Which side chains suit the exposed helix and loops of a methyltransferase?

The residue to watch here is an arginine on an exposed helix near the target's C-terminus. The target is the methylated-DNA–protein-cysteine methyltransferase from Anaeromyxobacter, possibly one domain of it, and the binder is a 63-residue minibinder. Proteins of this family repair alkylated DNA by moving the alkyl group onto one of their own cysteines.

Target sequence: MSARLRYRSPVGILTVEASDEGVFGLSFGDRGPSRPGPSARARGHLDAAARALDDYFAGRPPSLPPLVLQGSAFQRRVWEALLAIPWGETRTYGEVAEALGAAGGARAVGGANHENPVAILVPCHRVVQARGRLGGYGGGVEVKRWLLAHEAAHGPVLRPA
Starting binder: MTDEELFEKYKKELKEIFKENGVSEDSEIYQLGFLALERAYKSGQPAKLARIEKIFERIFKDD

This is the structural model for those sequences.
Amino acid sequence: MSARLRYRSPVGILTVEASDEGVFGLSFGDRGPSRPGPSARARGHLDAAARALDDYFAGRPPSLPPLVLQGSAFQRRVWEALLAIPWGETRTYGEVAEALGAAGGARAVGGANHENPVAILVPCHRVVQARGRLGGYGGGVEVKRWLLAHEAAHGPVLRPA
Amino acid sequence: MTDEELFEKYKKELKEIFKENGVSEDSEIYQLGFLALERAYKSGQPAKLARIEKIFERIFKDD
Repeated sequence: MSARLRYRSPVGILTVEASDEGVFGLSFGDRGPSRPGPSARARGHLDAAARALDDYFAGRPPSLPPLVLQGSAFQRRVWEALLAIPWGETRTYGEVAEALGAAGGARAVGGANHENPVAILVPCHRVVQARGRLGGYGGGVEVKRWLLAHEAAHGPVLRPA
Repeated sequence: MTDEELFEKYKKELKEIFKENGVSEDSEIYQLGFLALERAYKSGQPAKLARIEKIFERIFKDD
């Protein structure tokens, strides 16, 4: 039995799920009441995720809990590449594909991006379409807009030299 | 162009983006856009102004 946390956020209720190994789910919407799960380790991962989300919505790049990203080898490569996209920046699907050595694989990256199991903390909202287009998002376009606007308006300030 | 002139330029451009997309001045996203520009300007990061404008232009281009 997994542990679950209901998190209230500026973009609505988020549901976080963890096992003893780490956080394996973060999704938009209410999937039921919080439950502590079978062990202190799973509860600890939910607490760390809540702190990461607190930081994120306060405008601070989060320190991530351990993540368990369940998927194909290709999907996991895509999700790991997403973690490298800095706060307040975006990449196109094609740019992500190229970084993985899969030039011409933008559609496949898009599919993997859509299947991201841990929204926000694995920042799939930072991947956009070419030619200045936003692209779709599992939490809805309005949430994607908000997350990108939030990151543009808050976060690390580069100090003058 | 001075940093202040750049700041005024990008504020005008952002207003046009919001106007073209029917975004109310009362909306949170309108306020976030101007907050982003102001923070970049006040922190001595005028190079970020263009990047911020591009982000806000993009977030209204639906697929």

That arginine is the target's R145. Its helix also offers W146, L148 and a run of small alanines (A149, A152, A153). On either side are loops: V128 to G135, rich in glycine and arginine, and H154 to P160. In the starting model, the binder's helix 2 lies along the alanines and reaches the second loop, while helix 3 and the C-terminal tail cover R145 and the first loop. Everything here, structures and effects alike, is computed from modelled interfaces, and no experiment has tested it.

Each mutant below is compared with the template, meaning the best design up to that point.

1. F60E. The binder's F60 is near the end of helix 3, with its ring against the target's R145. The swap puts a negative charge beside a positive one. Looking at F60E, the predicted binding verdict is strongly unfavorable, so the template keeps F60. The model can't place this mutant reliably, so its contacts can't be read. A likely reason is that the charge attraction doesn't make up for losing the broad aromatic surface.

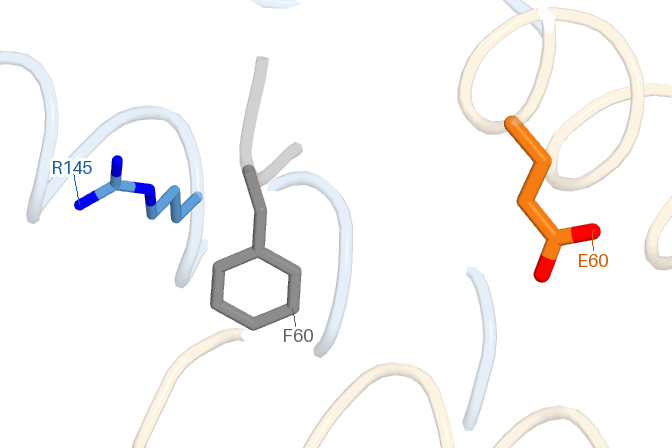
Close-up of F60E laid onto the earlier design's pose, with the old side chain gray, the new one orange and the target's R145 blue. Each close-up shows one of several predicted models, with close polar atoms joined by dashes; the description keeps to bonds found in a majority of the models.

2. L32N and K48Q together. The binder's L32, mid-helix 2, rests on the target's A149 and A153. K48, at the start of helix 3, only grazes P156. The predicted outcome of this pair for engagement of the target is a large improvement, and both swaps go into the template. N32 still touches both alanines and adds an H-bond to H154. Q48 now rests on L158 and H-bonds to the backbone of R159. The binder's R39 also shifts its H-bonds, from the backbone of A153 to those of A152 and P156. New polar contacts at the edge of the alanine patch probably help, but nothing here separates the two swaps.

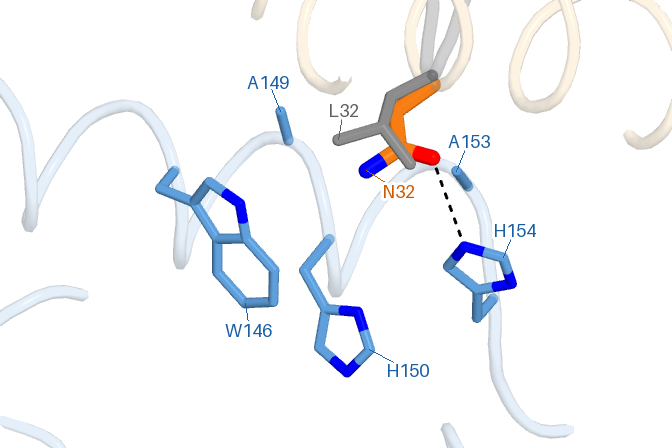
Close-up of L32N with the target's W146, A149, H150, A153 and H154.

3. I59L. The binder's I59, on helix 3, touches the target's L134, R145 and L148, and its backbone H-bonds to R145. The swap keeps the size and greasiness but moves the branch point. For I59L, the model expects binding to rise, and L59 joins the template. L59 keeps the backbone H-bond and its contact with R145 and L148, but leaves L134. Next door, the binder's R58 now H-bonds to the backbone of Q129 and R133, while D62 loses its salt bridge with R145. The gain may come from R58's better grip on the loop more than from L59 itself.

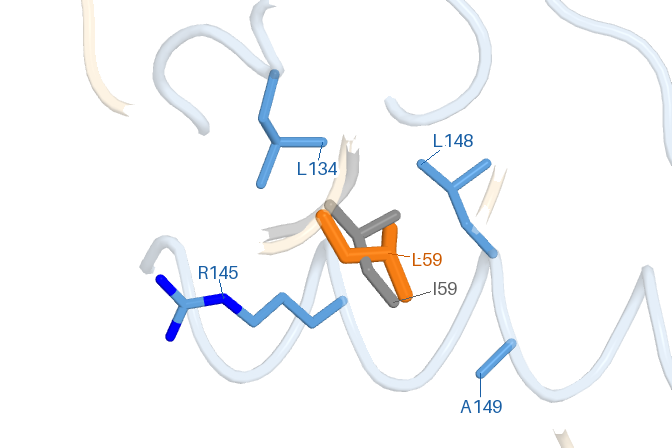
Close-up of I59L with the target's L134, R145, L148 and A149.

4. R39K and L59I together. The binder's R39, on helix 2, lies against the target's A153 and H154 and H-bonds to the backbone of A153 and G155. L59 has the contacts just described, and this swap returns it to isoleucine. Looking at R39K with L59I, the predicted verdict is strongly unfavorable, and neither is kept. K39 H-bonds to the backbone of H154 and G155 but no longer lies against A153 or H154. I59 touches the same residues as L59, yet R58 loses its H-bonds to the backbone of Q129 and R133. The drop looks larger than undoing I59L alone should cause, which casts suspicion on the lysine without proving it.

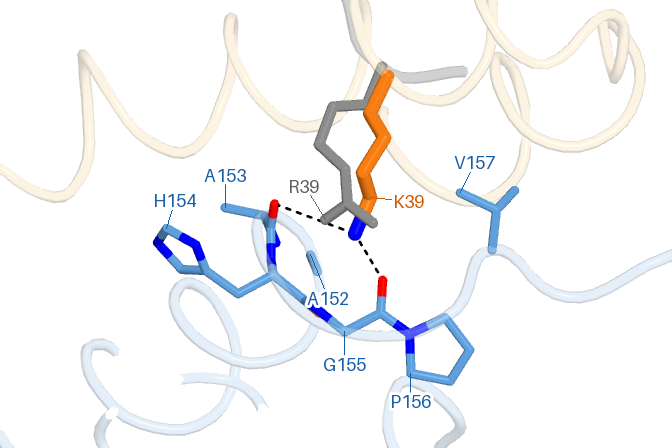
Close-up of R39K with the target's A152, A153, H154, G155, P156 and V157.

5. F60V. This swap returns to the aromatic residue over the target's R145, now trying a small greasy side chain. The predicted outcome of F60V for engagement of the target is a heavy loss, and F60 stays. V60 has no lasting contact with the target. The binder's L59 picks up L134 and A149, but K61 loses its backbone H-bond with L134 and D62 loses its own to R133. Valine is probably too small to cover the arginine, so being hydrophobic isn't enough here.

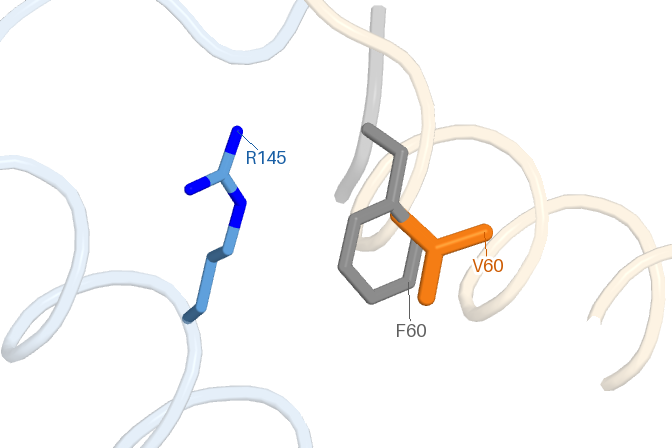
Close-up of F60V with the target's R145.

6. E28Q. The binder's E28, near the start of helix 2, lies against the target's W146 and H-bonds to it. Glutamine has nearly the same shape without the charge. For E28Q, the model expects binding to hold, so there's no case for changing the template, and E28 stays. Q28 still lies against the tryptophan but loses the H-bond. That suggests neither the charge nor this H-bond counts for much.

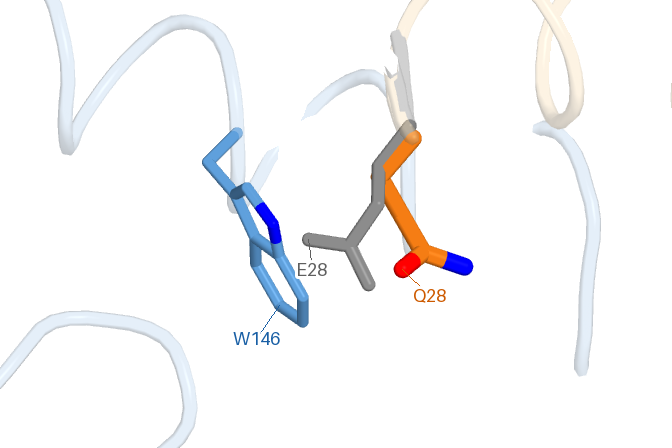
Close-up of E28Q with the target's W146.

7. E28Q and Q45M together. E28 is as above. The binder's Q45, in the loop between helices 2 and 3, makes only light contact with the target's V157 to P160. Looking at E28Q with Q45M, the predicted verdict is strongly unfavorable, and the template is unchanged. M45 actually gains contact, resting on V157 and R159, while Q28 now only brushes W146. Farther away, R58 loses its H-bonds to the backbone of Q129 and R133. E28Q alone looks neutral, so M45 is the likelier culprit, though its own contacts don't explain why.

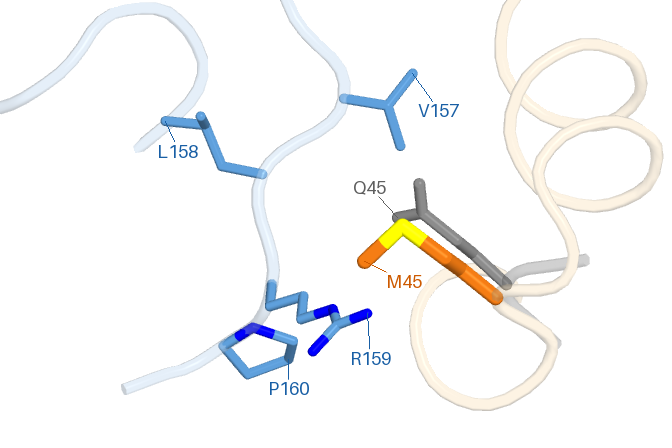
Close-up of Q45M with the target's V157, L158, R159 and P160.

8. L59A. The binder's L59 covers the target's R145 and L148, and its backbone H-bonds to R145. The swap trims the side chain to a stub. The predicted outcome of L59A for engagement of the target is a loss, and L59 stays. The backbone H-bond survives, but the side-chain contacts go. Elsewhere the binder gains salt bridges, R51 with E89 and R58 with E95. These don't seem to repay the lost greasy contact.

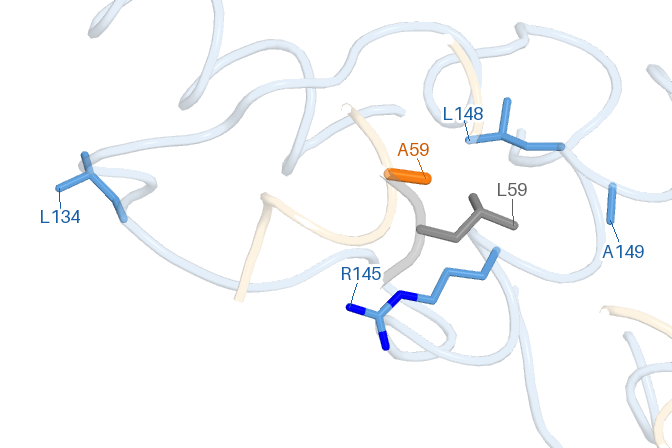
Close-up of L59A with the target's L134, R145, L148 and A149.

9. R51S. The binder's R51, on helix 3, H-bonds to the backbone of the target's G88, out at the rim of the site. For R51S, the model expects binding to fall sharply, and the arginine is kept. S51 makes no lasting contact, and D62 loses its backbone H-bond to R133. Serine is probably too short to do the arginine's job.

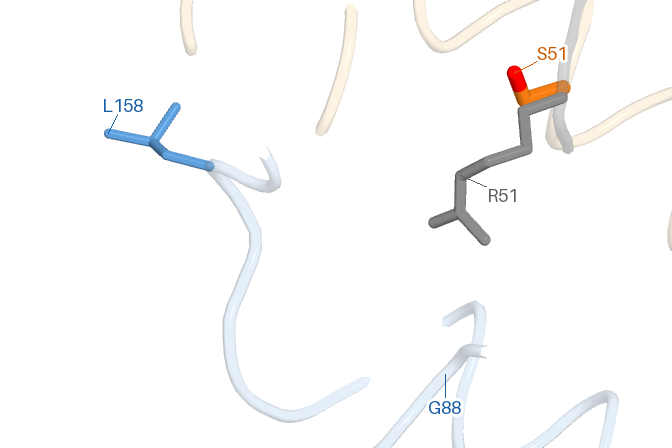
Close-up of R51S with the target's G88 and L158.

10. E28F and L59P together. The binder's E28 meets the target's W146, and L59 meets R145 and L148. The swaps put an aromatic ring near the tryptophan and a proline in helix 3. Looking at E28F with L59P, the predicted verdict is strongly unfavorable, and the template stands. The modelled placement is too uncertain to read contacts from. Proline tends to disrupt helices, which may be part of it, but the two swaps can't be told apart.

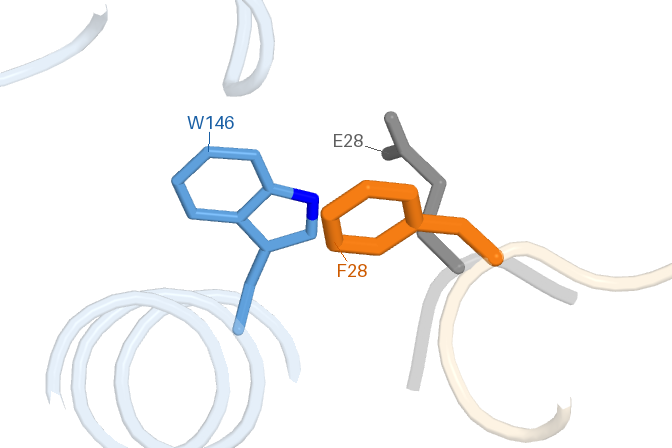
Close-up of E28F laid onto the earlier design's pose, with the target's W146.

11. R58A. The binder's R58, on helix 3, spreads over the target's V128, G132, R133 and L134 and H-bonds to the backbone of Q129 and R133. The predicted outcome of R58A for engagement of the target is a loss, and R58 stays. A58 touches only G132. R39 gains an H-bond to the backbone of P156 and contact with L158, but D62 and D63 lose their hold on R133 and Q129. Alanine has neither the length nor the polar group to hold this loop, the likely reason for the drop.

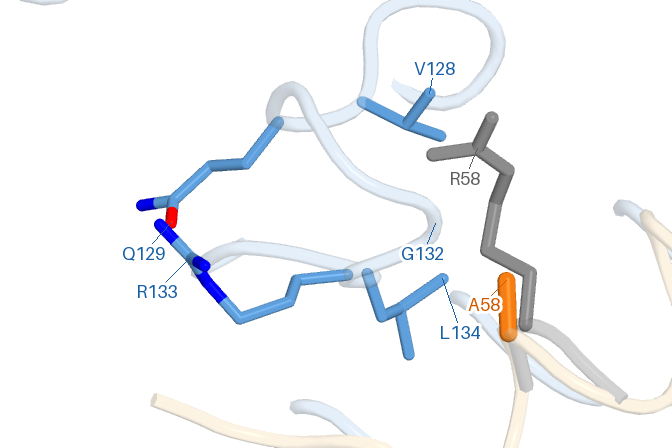
Close-up of R58A with the target's V128, Q129, G132, R133 and L134.

12. R58N and L59A together. R58 holds the target's first loop, and L59 covers R145 and L148. Asparagine is polar but short. For R58N with L59A, the model expects binding to fall sharply, and neither is adopted. N58 reaches only G132, and A59 keeps just its backbone H-bond to R145. K61 also loses its backbone H-bond with L134. L59A is already unfavorable alone, and asparagine probably can't reach as far as arginine, but how the loss divides is unknown.

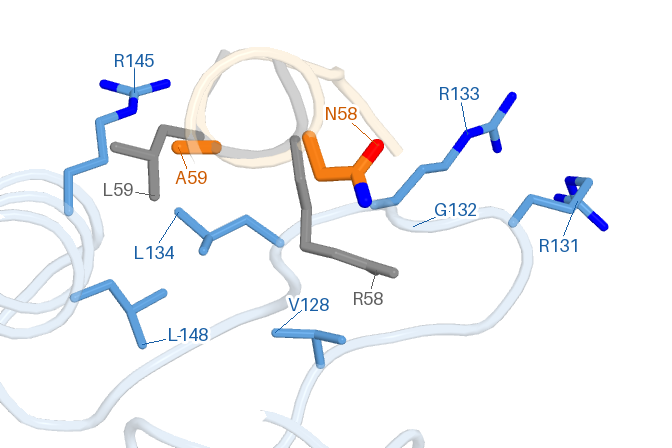
Close-up of R58N and L59A with the target's V128, R131, G132, R133, L134, R145 and L148.

13. R39V and K61E together. The binder's R39 H-bonds to the backbone of the target's A153 and G155. K61, in the tail, lies against G132 and R133 and shares a backbone H-bond with L134. Looking at R39V with K61E, the predicted verdict is strongly unfavorable, and the template is unchanged. No trustworthy placement comes out of the model. Valine can't H-bond through its side chain, which may matter, but E61 could be equally to blame.

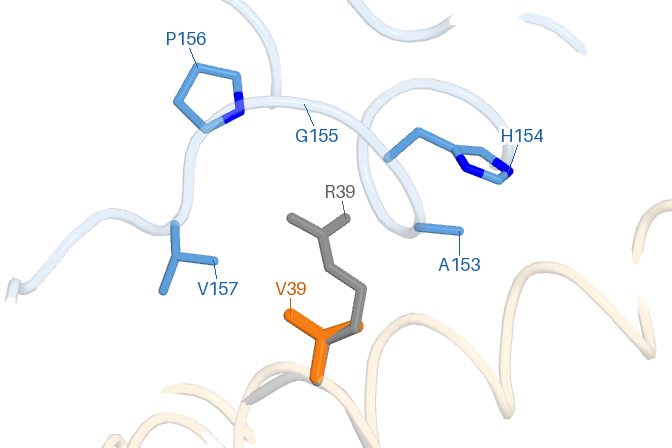
Close-up of R39V laid onto the earlier design's pose, with the target's A153, H154, G155, P156 and V157.

14. E28F and D63W together. E28 sits at the target's W146, and the binder's D63, at the very end of the tail, touches Q129. Both swaps bring in large aromatics. The predicted outcome of E28F with D63W for engagement of the target is a heavy loss, and neither is kept. The pose is again unreliable, so the contacts offer no explanation and the blame can't be divided.

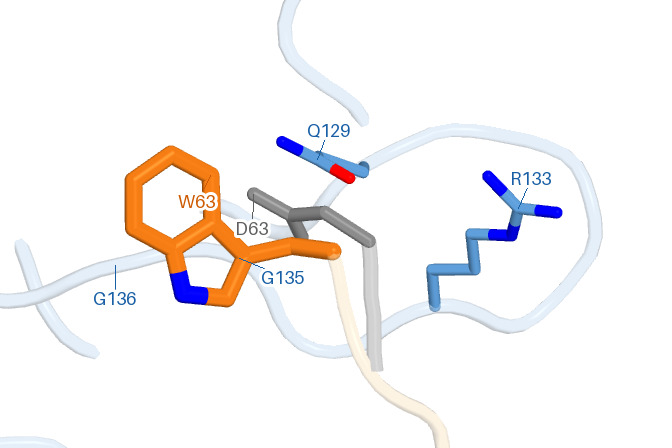
Close-up of D63W with the target's Q129, R133, G135 and G136.

15. R39I. Here position 39 changes alone, from the arginine at the target's A153, H154 and G155 to a branched greasy residue. For R39I, the model expects binding to fall sharply, and R39 stays. The mutant has no dependable pose. The likely reason is that isoleucine can't replace the arginine's H-bonds to the exposed backbone.

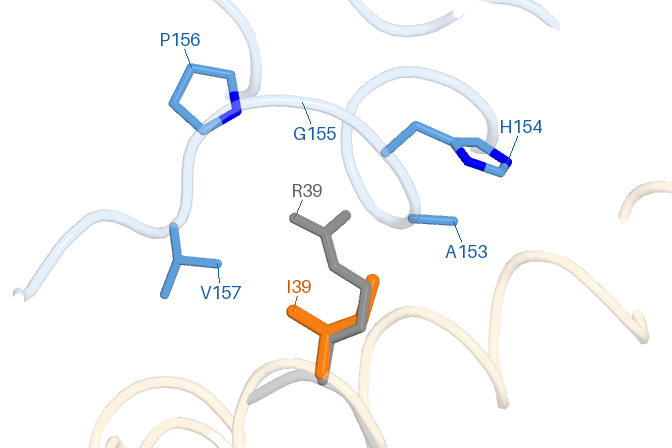
Close-up of R39I laid onto the earlier design's pose, with the target's A153, H154, G155, P156 and V157.

16. K61R and D63L together. K61 lies against the target's G132 and R133 and shares a backbone H-bond with L134, while D63 touches Q129. Looking at K61R with D63L, the predicted verdict is strongly unfavorable, and the template holds. R61 stays on G132 and R133 and adds an H-bond to the backbone of R131, but the backbone H-bond with L134 is gone. L63 leaves Q129 for V141 and R145. The tail seems to settle differently, perhaps at the cost of its backbone H-bonds, and either swap could be responsible.

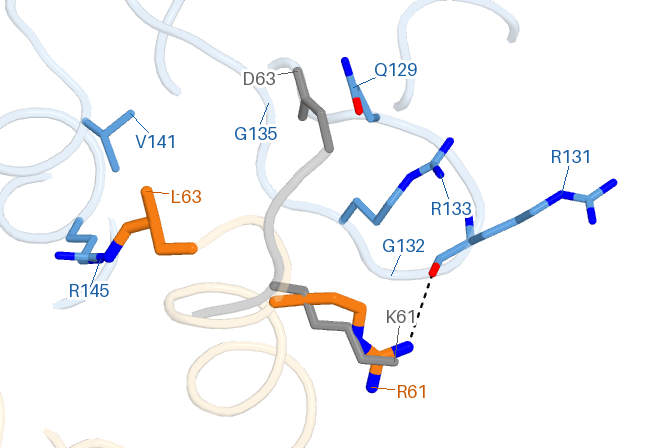
Close-up of K61R and D63L with the target's Q129, R131, G132, R133, G135, V141 and R145.

17. L59R. The leucine over the target's R145 and L148 becomes a long, positively charged side chain. The predicted outcome of L59R for engagement of the target is a heavy loss, and L59 stays. The model gives no reliable pose. Placing a positive charge next to R145 probably causes repulsion, and the greasy contact goes too.

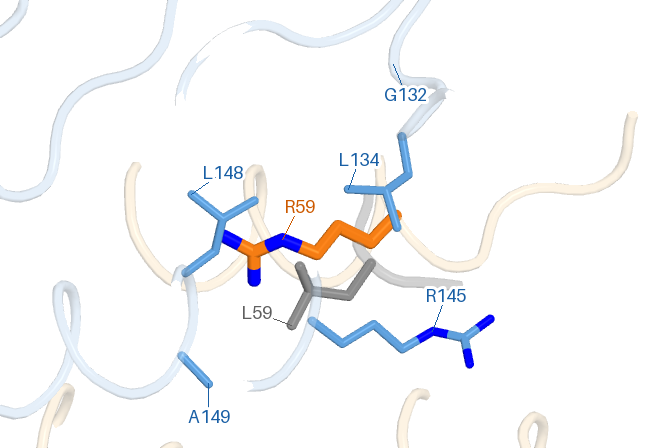
Close-up of L59R laid onto the earlier design's pose, with the target's G132, L134, R145, L148 and A149.

The best design overall is therefore the start plus L32N, K48Q and I59L, and it is predicted to bind far better than the start.

Final binder: MTDEELFEKYKKELKEIFKENGVSEDSEIYQNGFLALERAYKSGQPAQLARIEKIFERLFKDD

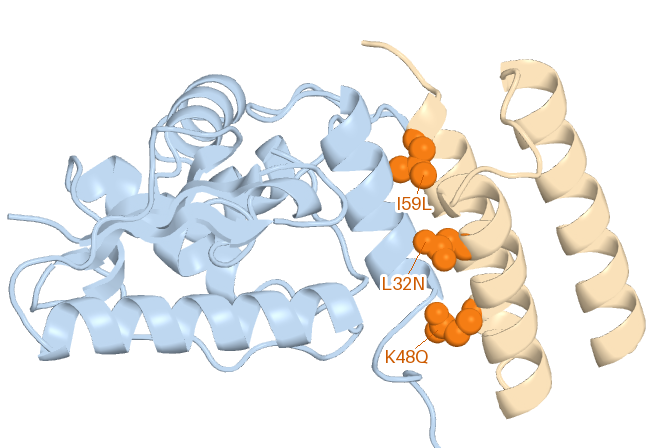
The whole final complex, target pale blue and binder pale orange, with the side chains that differ from the start as orange spheres.

So what does this target want from a binder? Around R145, the predictions favor a large aromatic at 60, since both glutamate and valine look much worse there. Next to it, 59 favors a leucine. Alanine is too small, arginine looks much worse, and isoleucine is the weaker choice. Proline also fares badly, but only alongside another swap.

The loops want long, polar side chains that can reach exposed backbone. Arginine is favored at 58 for the first loop, at 39 for the second, and at 51 for G88. Isoleucine at 39 looks clearly bad, while lysine and valine there are suspect, having been tried only in pairs.

Along the alanines, asparagine at 32 fits, with H154 in reach, and glutamine at 48 suits the second loop, though their shares of the gain are unknown. I29, L35, A36 and F56 line the same helix and are never varied, so their importance is an assumption.

At W146, glutamate and glutamine at 28 look interchangeable, while phenylalanine appears only in losing pairs. I'd leave K61 and D63 alone, because every pair that alters them looks much worse, and I'd be wary of methionine at 45. More contact doesn't guarantee better predicted binding: M45 and R61 both gain some, in mutants that come out far behind.